# Substitutions in an antibody Fv modelled against a STAS/SEC14 domain-containing protein

Target, a STAS/SEC14 domain-containing protein from Gammaproteobacteria: MQHGLNDVELQGNLFICRPKGAFNLEGVTEYETKFAHMAATLKGQVWGILNIYHDYETGGPDVQQRIWSQFNWSANHGCDFIGFVICNPLHEFAAKQTIKGIDIKQMKTFHDEPSAFAWIEQALQEANA

Starting Fv, numbered sequentially along each chain: VH: QVQLQESGAEVMKPGASVKISCKATGYILKFNLVEWVKQRPGHGLEWIGEIFPQFSWIYYNEKFKGKATFTADTSSNTAYMQLSSLTSEDSAVYYCARYISQVLYWGQGTTLTVSS VL: DIELTQSPATLSVTPGDSVSLSCRASQSIRDKLHWYQQKSHESPRLLIKYVSTLMSGIPSRFSGSGSGTDFTLSINSVETEDFGMYFCQQSLELPLTFGGGTKLEIK

Folding the sequences together gives this model.
């Protein structure tokens, strides 16, 4: 049985991820499959990921390692910008663990969606100009 | 210590196949990209391709499709590259490398000599 | 594929000289250019990532500059341990590609 839902949307060169609930490995695998198909369209571009954590409850250690691995892959294939919209200190800690040891060009946290979109859309426009 | 250890030097005859191993220590291979690079005198460095074991994603440089085959054994933390139908043009040093944050961290290299 | 052209192929210098190594891309690669050093019988070692970010443990006499299509690795006051091969690498897209290398050798 899949646990956790991640509404993944690609708008231009920006992935918008809205994870909801607590994840198990089945929930992460479904997300990874969607992500792989979308990322193939971005070859040769600088792109970004915006993670919106309003309803996110994380997952166990195995899930966290899988998520880290996907961010590692992303940083190696054109992802220069990662944003997190966080609602509490647990989200802030989780965001830091998600990219720990990955030298992402710019990572920022925000407390509201408008600010996060403004930042990452401007960053992506400049990086691809 | 994070390290990539490749298998030892090989001398092969034309037409044979060889399998080069790349054992990772100090990190989990399953969750990391492995790149393969060829170095010949006079031809510089050529990227052969990559494998991402977690998702079984493999990308080959078009120049090496049909020549190279990548596999990984996550239980032994080891990646492999098989080279088929060897010719003298395959004589080179072959590197595996960890690819993280868009830069390469290289193994020690495996020298392959193909001669009759 | 993105082609990287390094020049000169060989630089013969005396220790203490300052040098510049060129890497030119066939199309803009933005700041996705990295530099490696390879000494005889060794694997390549990362010196500089993203054009100008010097890796920990690399002497400050090394620096990088450029953007887009034209990039330079500079060594201020070459030391004897600096002789060897230097390669640039682009990471904008697959296939990853490398320059042909510049050999830095003693005059």
């Amino acid at each position: 049985m899949q646990h956790g839902l991640n509404d993944v949307e690609l708008q231009g060169n920006l992935f918008i991820c809205r994870p909801k609930g607590a994840f198990n490995l089945e929930g992460v695998t479904e997300y990874e499959t969607k992500f792989a198909h979308m990322a193939a369209t971005l070859k040769g571009q600088v792109w970004g990921i915006l993670n919106i954590y309003h309803d996110y409850e994380t997952g166990g250690p195995d899930v966290q390692q899988r998520i880290w691995s996907q961010f590692n892959w992303s940083a190696n294939h054109g992802c220069d910008f990662i944003g997190f919209v966080i609602c509490n200190p647990l989200h802030e800690f989780a965001a830091k663990q998600t990219i720990k040891g990955i030298d992402i060009k710019q990572m920022k946290t925000f407390h509201d969606e408008p600010s996060a979109f403004a930042w990452i859309e401007q960053a992506l426009q400049e990086a691809n100009a | 210590q994070v390290q990539l250890q490749e298998s030892g030097a090989e001398v092969m005859k034309p037409g044979a196949s060889v399998k080069i191993s790349c054992k990772a220590t100090g990190y989990i291979l399953k969750f990391n990209l492995v790149e393969w690079v060829k170095q010949r005198p006079g031809h510089g460095l050529e990227w052969i391709g990559e494998i991402f074991p977690q998702f079984s994603w493999i990308y080959y440089n078009e120049k090496f499709k049909g020549k190279a085959t990548f596999t990984a054994d996550t239980s032994s933390n080891t990646a492999y590259m098989q080279l088929s139908s060897l010719t003298s043009e395959d004589s080179a040093v072959y590197y595996c490398a960890r690819y993280i944050s868009q830069v390469l961290y290289w193994g020690q290299g495996t020298t392959l000599t193909v001669s009759s | 594929d993105i082609e990287l052209t390094q020049s000169p192929a060989t630089l013969s210098v005396t220790p203490g000289d300052s040098v510049s190594l060129s890497c030119r891309a066939s199309q803009s690669i933005r700041d996705k250019l990295h530099w490696y050093q390879q000494k005889s019988h060794e694997s390549p070692r990362l010196l500089i990532k993203y054009v100008s970010t010097l890796m920990s443990g690399i002497p400050s006499r090394f620096s990088g500059s450029g953007s887009g299509t034209d990039f330079t690795l500079s060594i201020n006051s070459v030391e004897t341990e600096d002789f060897g091969m230097y390669f640039c690498q682009q990471s904008l897209e697959l296939p990853l590609t490398f320059g042909g290398g510049t050999k830095l050798e003693i005059k």

All structures and binding effects reported here were computed, not measured, and remain predictions.

1. According to the model, VH p.Leu33Asp likely enhanced binding. In CDR-H1, leucine had rested against target Trp73, Asn76 and His77. Aspartate exchanged these contacts for a hydrogen bond to Asn76, and the VH Phe31 backbone gained one to target Asn72. A polar partner appeared to suit the Asn76 amide better than a hydrocarbon did. This variant became the working design.

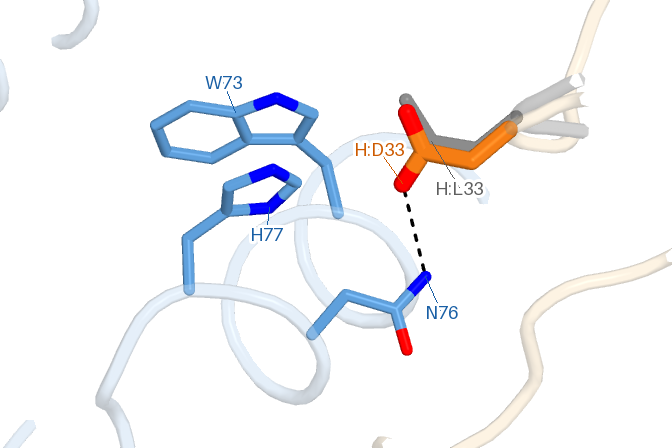
VH p.Leu33Asp beside target Trp73, Asn76 and His77, with the old side chain gray, the new one orange and target residues blue. Dashes in these pictures mark polar contacts in a single prediction; only those that persist from model to model count as bonds in the text.

2. When VH p.Phe52Asn was introduced, the prediction was essentially no change. The CDR-H2 ring had lain against target Ser69 and Trp73, whereas asparagine only grazed Trp73. New contacts from VH Phe55 to target Ser69 and Gln70 may have compensated. Phe52 was retained.

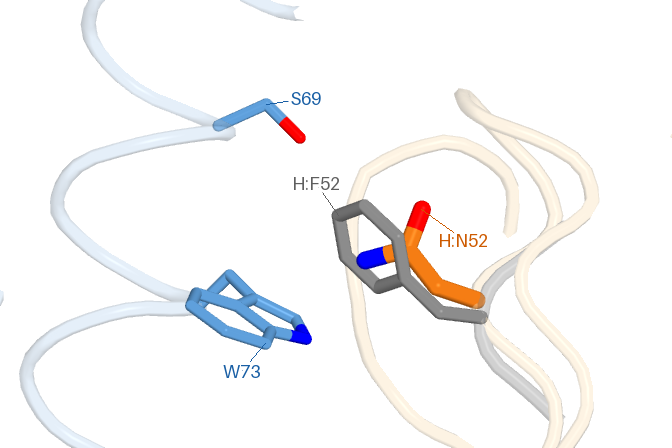
VH p.Phe52Asn with target Ser69 and Trp73.

3. Introducing VH p.Glu50Asp greatly decreased predicted affinity. The CDR-H2 glutamate had hydrogen-bonded to target His77, which the shorter aspartate scarcely reached. Bonds from VH Asn32 to target Asn72 and from VH Gln54 to target Glu32 also disappeared. Because the charge was preserved, side-chain length was the probable cause, and Glu50 was kept.

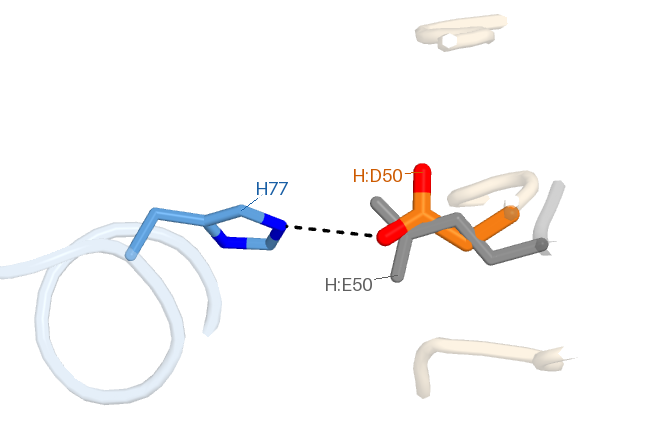
VH p.Glu50Asp with target His77.

4. The model suggested that VH p.Ile28Gln had little effect on binding. Both side chains merely brushed target Gln65, consistent with a peripheral CDR-H1 position. VH Gln54 lost its hydrogen bonds to target Glu32 and Ser69 without evident cost. The working design was unchanged.

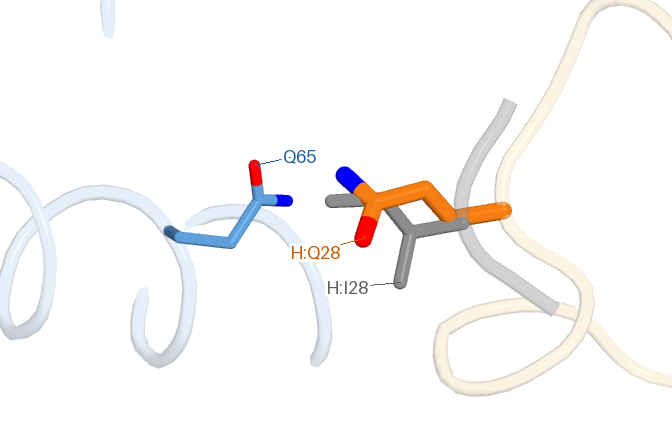
VH p.Ile28Gln with target Gln65.

5. With VH p.Asn32Asp, the computed verdict was impaired binding. The CDR-H1 asparagine had hydrogen-bonded to target Asn72, but aspartate bonded to target Ser69 instead, and the VH Phe31 backbone also lost its bond to Asn72. An amide can both donate and accept hydrogen bonds while a carboxylate only accepts, which may explain the switch. The substitution was discarded.

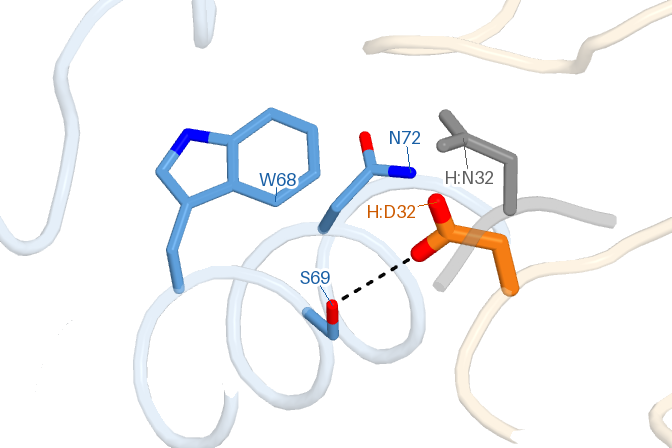
VH p.Asn32Asp with target Trp68, Ser69 and Asn72.

6. Introducing VH p.Ile100Gly left predicted affinity about the same. This CDR-H3 isoleucine had made only marginal contact with target Asn72, Asn76 and Gly101, and glycine stayed just within reach of Asn76. The side chain seemed to contribute little in this design, though Ile100 remained in place.

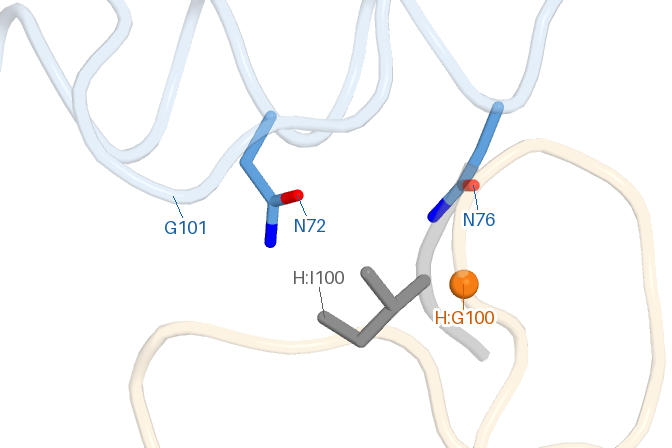
VH p.Ile100Gly with target Asn72, Asn76 and Gly101.

7. In the model, VH p.Lys30Tyr/p.Trp57Phe likely enhanced binding. Lys30 in CDR-H1 had no stable target contact, and tyrosine lightly touched target Arg66. In CDR-H2, phenylalanine preserved the tryptophan's packing against target Ala36 and Trp73, while VH Phe55 gained contact with target Phe35 and Trp73. A closer aromatic fit or the removal of a positive charge near Arg66 could have helped, but neither substitution was tested alone. Both entered the working design.

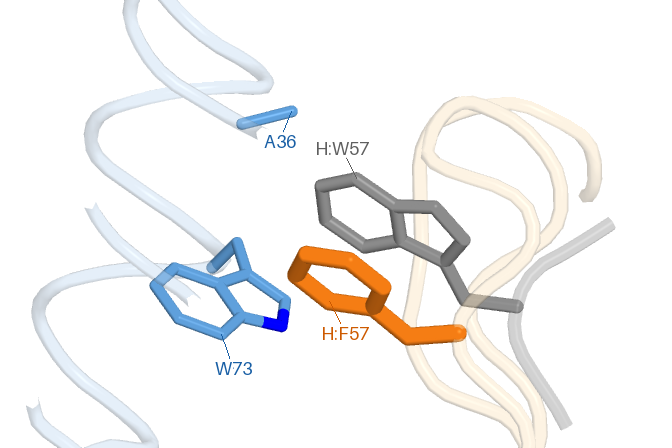
VH p.Trp57Phe with target Ala36 and Trp73.

8. When VH p.Asn32Trp was introduced, the prediction was severe impairment. The indole lay against target Trp68 and Asn72, but the hydrogen bonds to Asn72 from both residue 32 and the VH Phe31 backbone were gone. VH Phe55 also lost contact with target Phe35. Added bulk apparently could not replace the polar pairing and may have displaced neighbouring residues. Asn32 was kept.

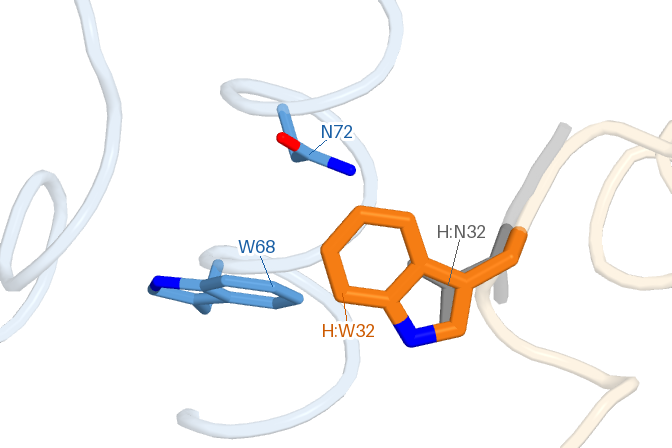
VH p.Asn32Trp with target Trp68 and Asn72.

9. Introducing VH p.Asn32Ile/VL p.Arg30Lys decreased predicted affinity. Isoleucine contacted target Trp68 in place of the hydrogen bond to Asn72, and the VH Phe31 backbone bond was again lost. In CDR-L1, arginine had formed a salt bridge with target Asp80 while lying near the like-charged target Lys105. Lysine instead settled against target Val46 and Asn128. Either lost polar interaction could have accounted for the decline, and the pair was not adopted.

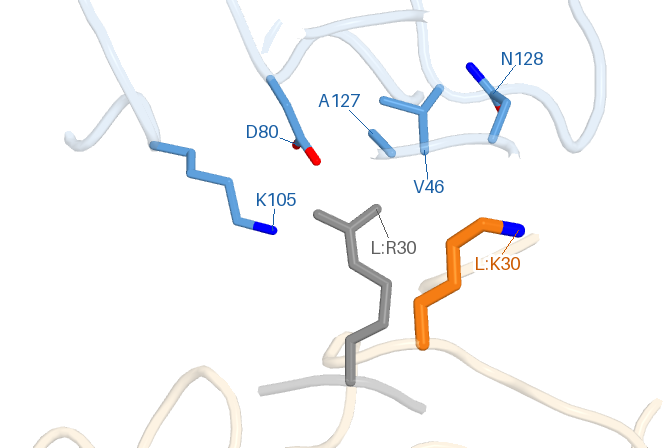
VL p.Arg30Lys with target Val46, Asp80, Lys105, Ala127 and Asn128.

10. The calculations indicated that VH p.Gln54His likely strengthened binding. The CDR-H2 glutamine had hydrogen-bonded to target Glu32 and Ser69 and rested against Glu32. Histidine kept those bonds, added one to target Arg66, and fitted against each of these residues. Its flat ring, able to donate and accept hydrogen bonds, plausibly suited a site bearing both charges. The substitution was carried forward.

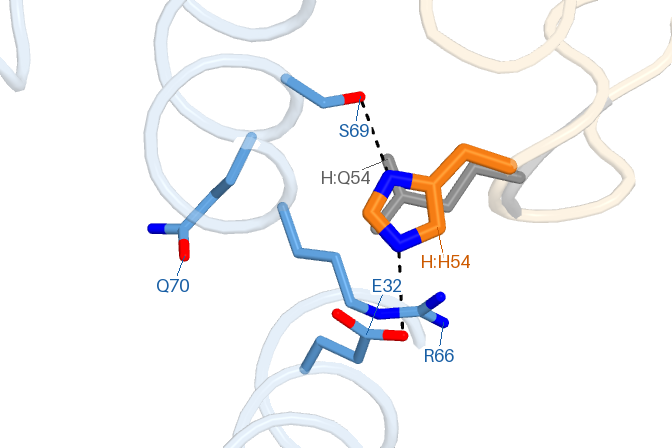
VH p.Gln54His with target Glu32, Arg66, Ser69 and Gln70.

11. With VH p.His54Ser, the modelled outcome was weaker binding. Of the histidine's bonding and packing with target Glu32, Arg66 and Ser69, there remained only a backbone hydrogen bond to Arg66. VH Phe57 also lost contact with target Ala36. Serine was probably too small to span the site, and His54 was retained.

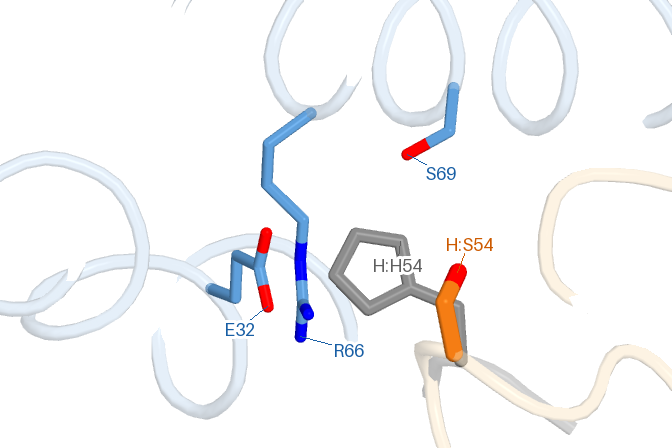
VH p.His54Ser with target Glu32, Arg66 and Ser69.

12. Introducing VH p.Asn32Phe/p.Phe57Arg lowered predicted affinity. Phe32 lay against target Trp68 and Asn72 but could not make the asparagine's side-chain hydrogen bond. Arg57 bonded to the backbone of target Ala36, giving up the ring's nonpolar contact with Ala36 and target Trp73. Each position had traded one kind of interaction for another, and their effects could not be separated. Neither substitution was kept.

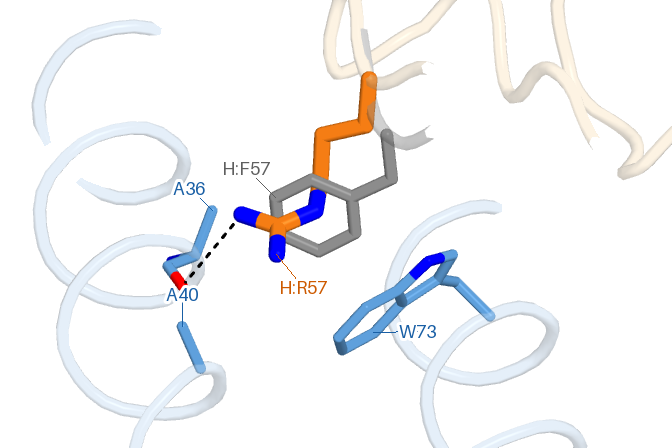
VH p.Phe57Arg with target Ala36, Ala40 and Trp73.

13. According to the model, VH p.Asn32Gln/p.His54Arg likely diminished binding sharply. Glutamine, an amide like asparagine but longer, met target Trp68 instead of bonding to Asn72, and the VH Phe31 backbone bond disappeared. Arg54 kept much of the histidine's contact and formed a salt bridge with target Glu32, but brought a positive charge close to target Arg66. VH Phe55 also lost contact with target Phe35 and Trp73. The missing bonds and charge repulsion may both have contributed, and the variant was set aside.

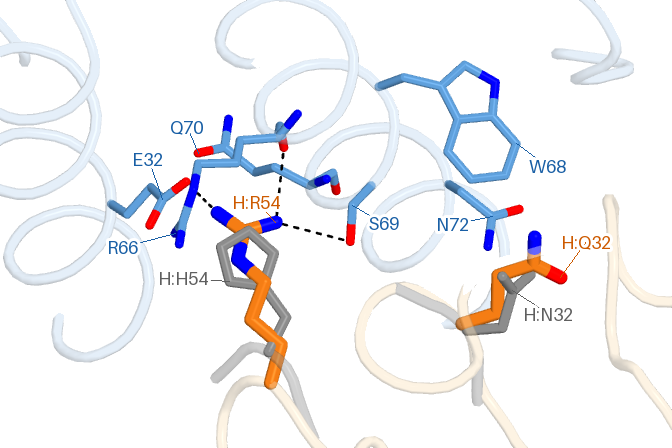
VH p.Asn32Gln/p.His54Arg with target Glu32, Arg66, Trp68, Ser69, Gln70 and Asn72.

14. When VH p.Ile28Met was introduced, the prediction was no appreciable change. Isoleucine had only skimmed target Gln65, and methionine made no lasting contact, again suggesting a position with little role in the interface. Ile28 was retained.

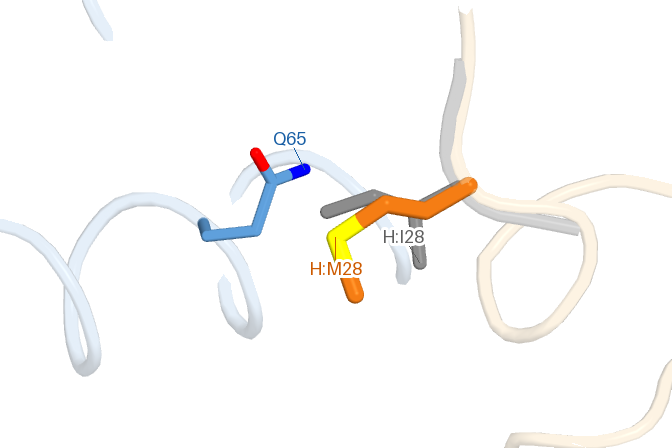
VH p.Ile28Met with target Gln65.

The best design overall was variant 10, carrying VH p.Lys30Tyr/p.Leu33Asp/p.Gln54His/p.Trp57Phe. It was predicted to bind far better than the starting Fv, and its interface was modelled with confidence.

Final Fv: VH: QVQLQESGAEVMKPGASVKISCKATGYILYFNDVEWVKQRPGHGLEWIGEIFPHFSFIYYNEKFKGKATFTADTSSNTAYMQLSSLTSEDSAVYYCARYISQVLYWGQGTTLTVSS VL: DIELTQSPATLSVTPGDSVSLSCRASQSIRDKLHWYQQKSHESPRLLIKYVSTLMSGIPSRFSGSGSGTDFTLSINSVETEDFGMYFCQQSLELPLTFGGGTKLEIK

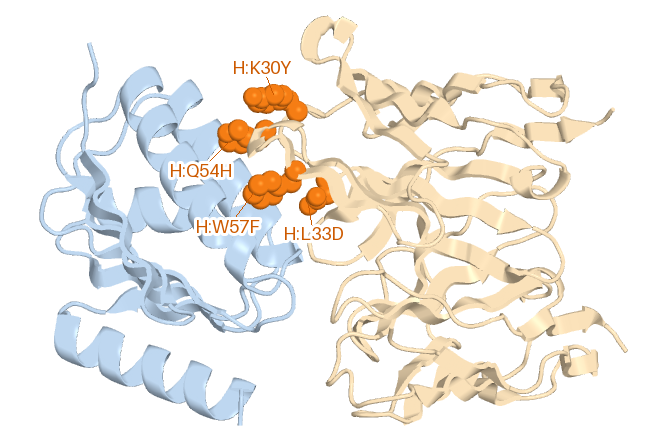
The final complex, with the target pale blue, the binder pale orange and side chains that differ from the start shown as orange spheres.

The predictions favored precisely sized polar side chains facing the target's helices: VH Asn32 for target Asn72, VH Asp33 for target Asn76, VH Glu50 for target His77, and VH His54 among target Glu32, Arg66 and Ser69. Aromatic VH Phe55 and Phe57 covered the nonpolar surface around target Ala36 and Trp73. Other contacts persisted in the final model without being tested in isolation. The CDR-H3 backbone bonded to target Asn76, and salt bridges joined VL Arg30 and Lys32 to target Asp80, VL Asp31 to target Lys105, and VL Lys49 to target Asp103.

VH positions 28, 52 and 100 tolerated the substitutions tried, without predicted gain. The models argued against shortening VH Glu50, shrinking VH His54 to serine, or replacing VH Asn32, since every variant that altered it lost its bond to target Asn72 and fared worse. Arginine at VH 54 or 57 and lysine at VL 30 were disfavored less certainly, having appeared only alongside a substitution of Asn32.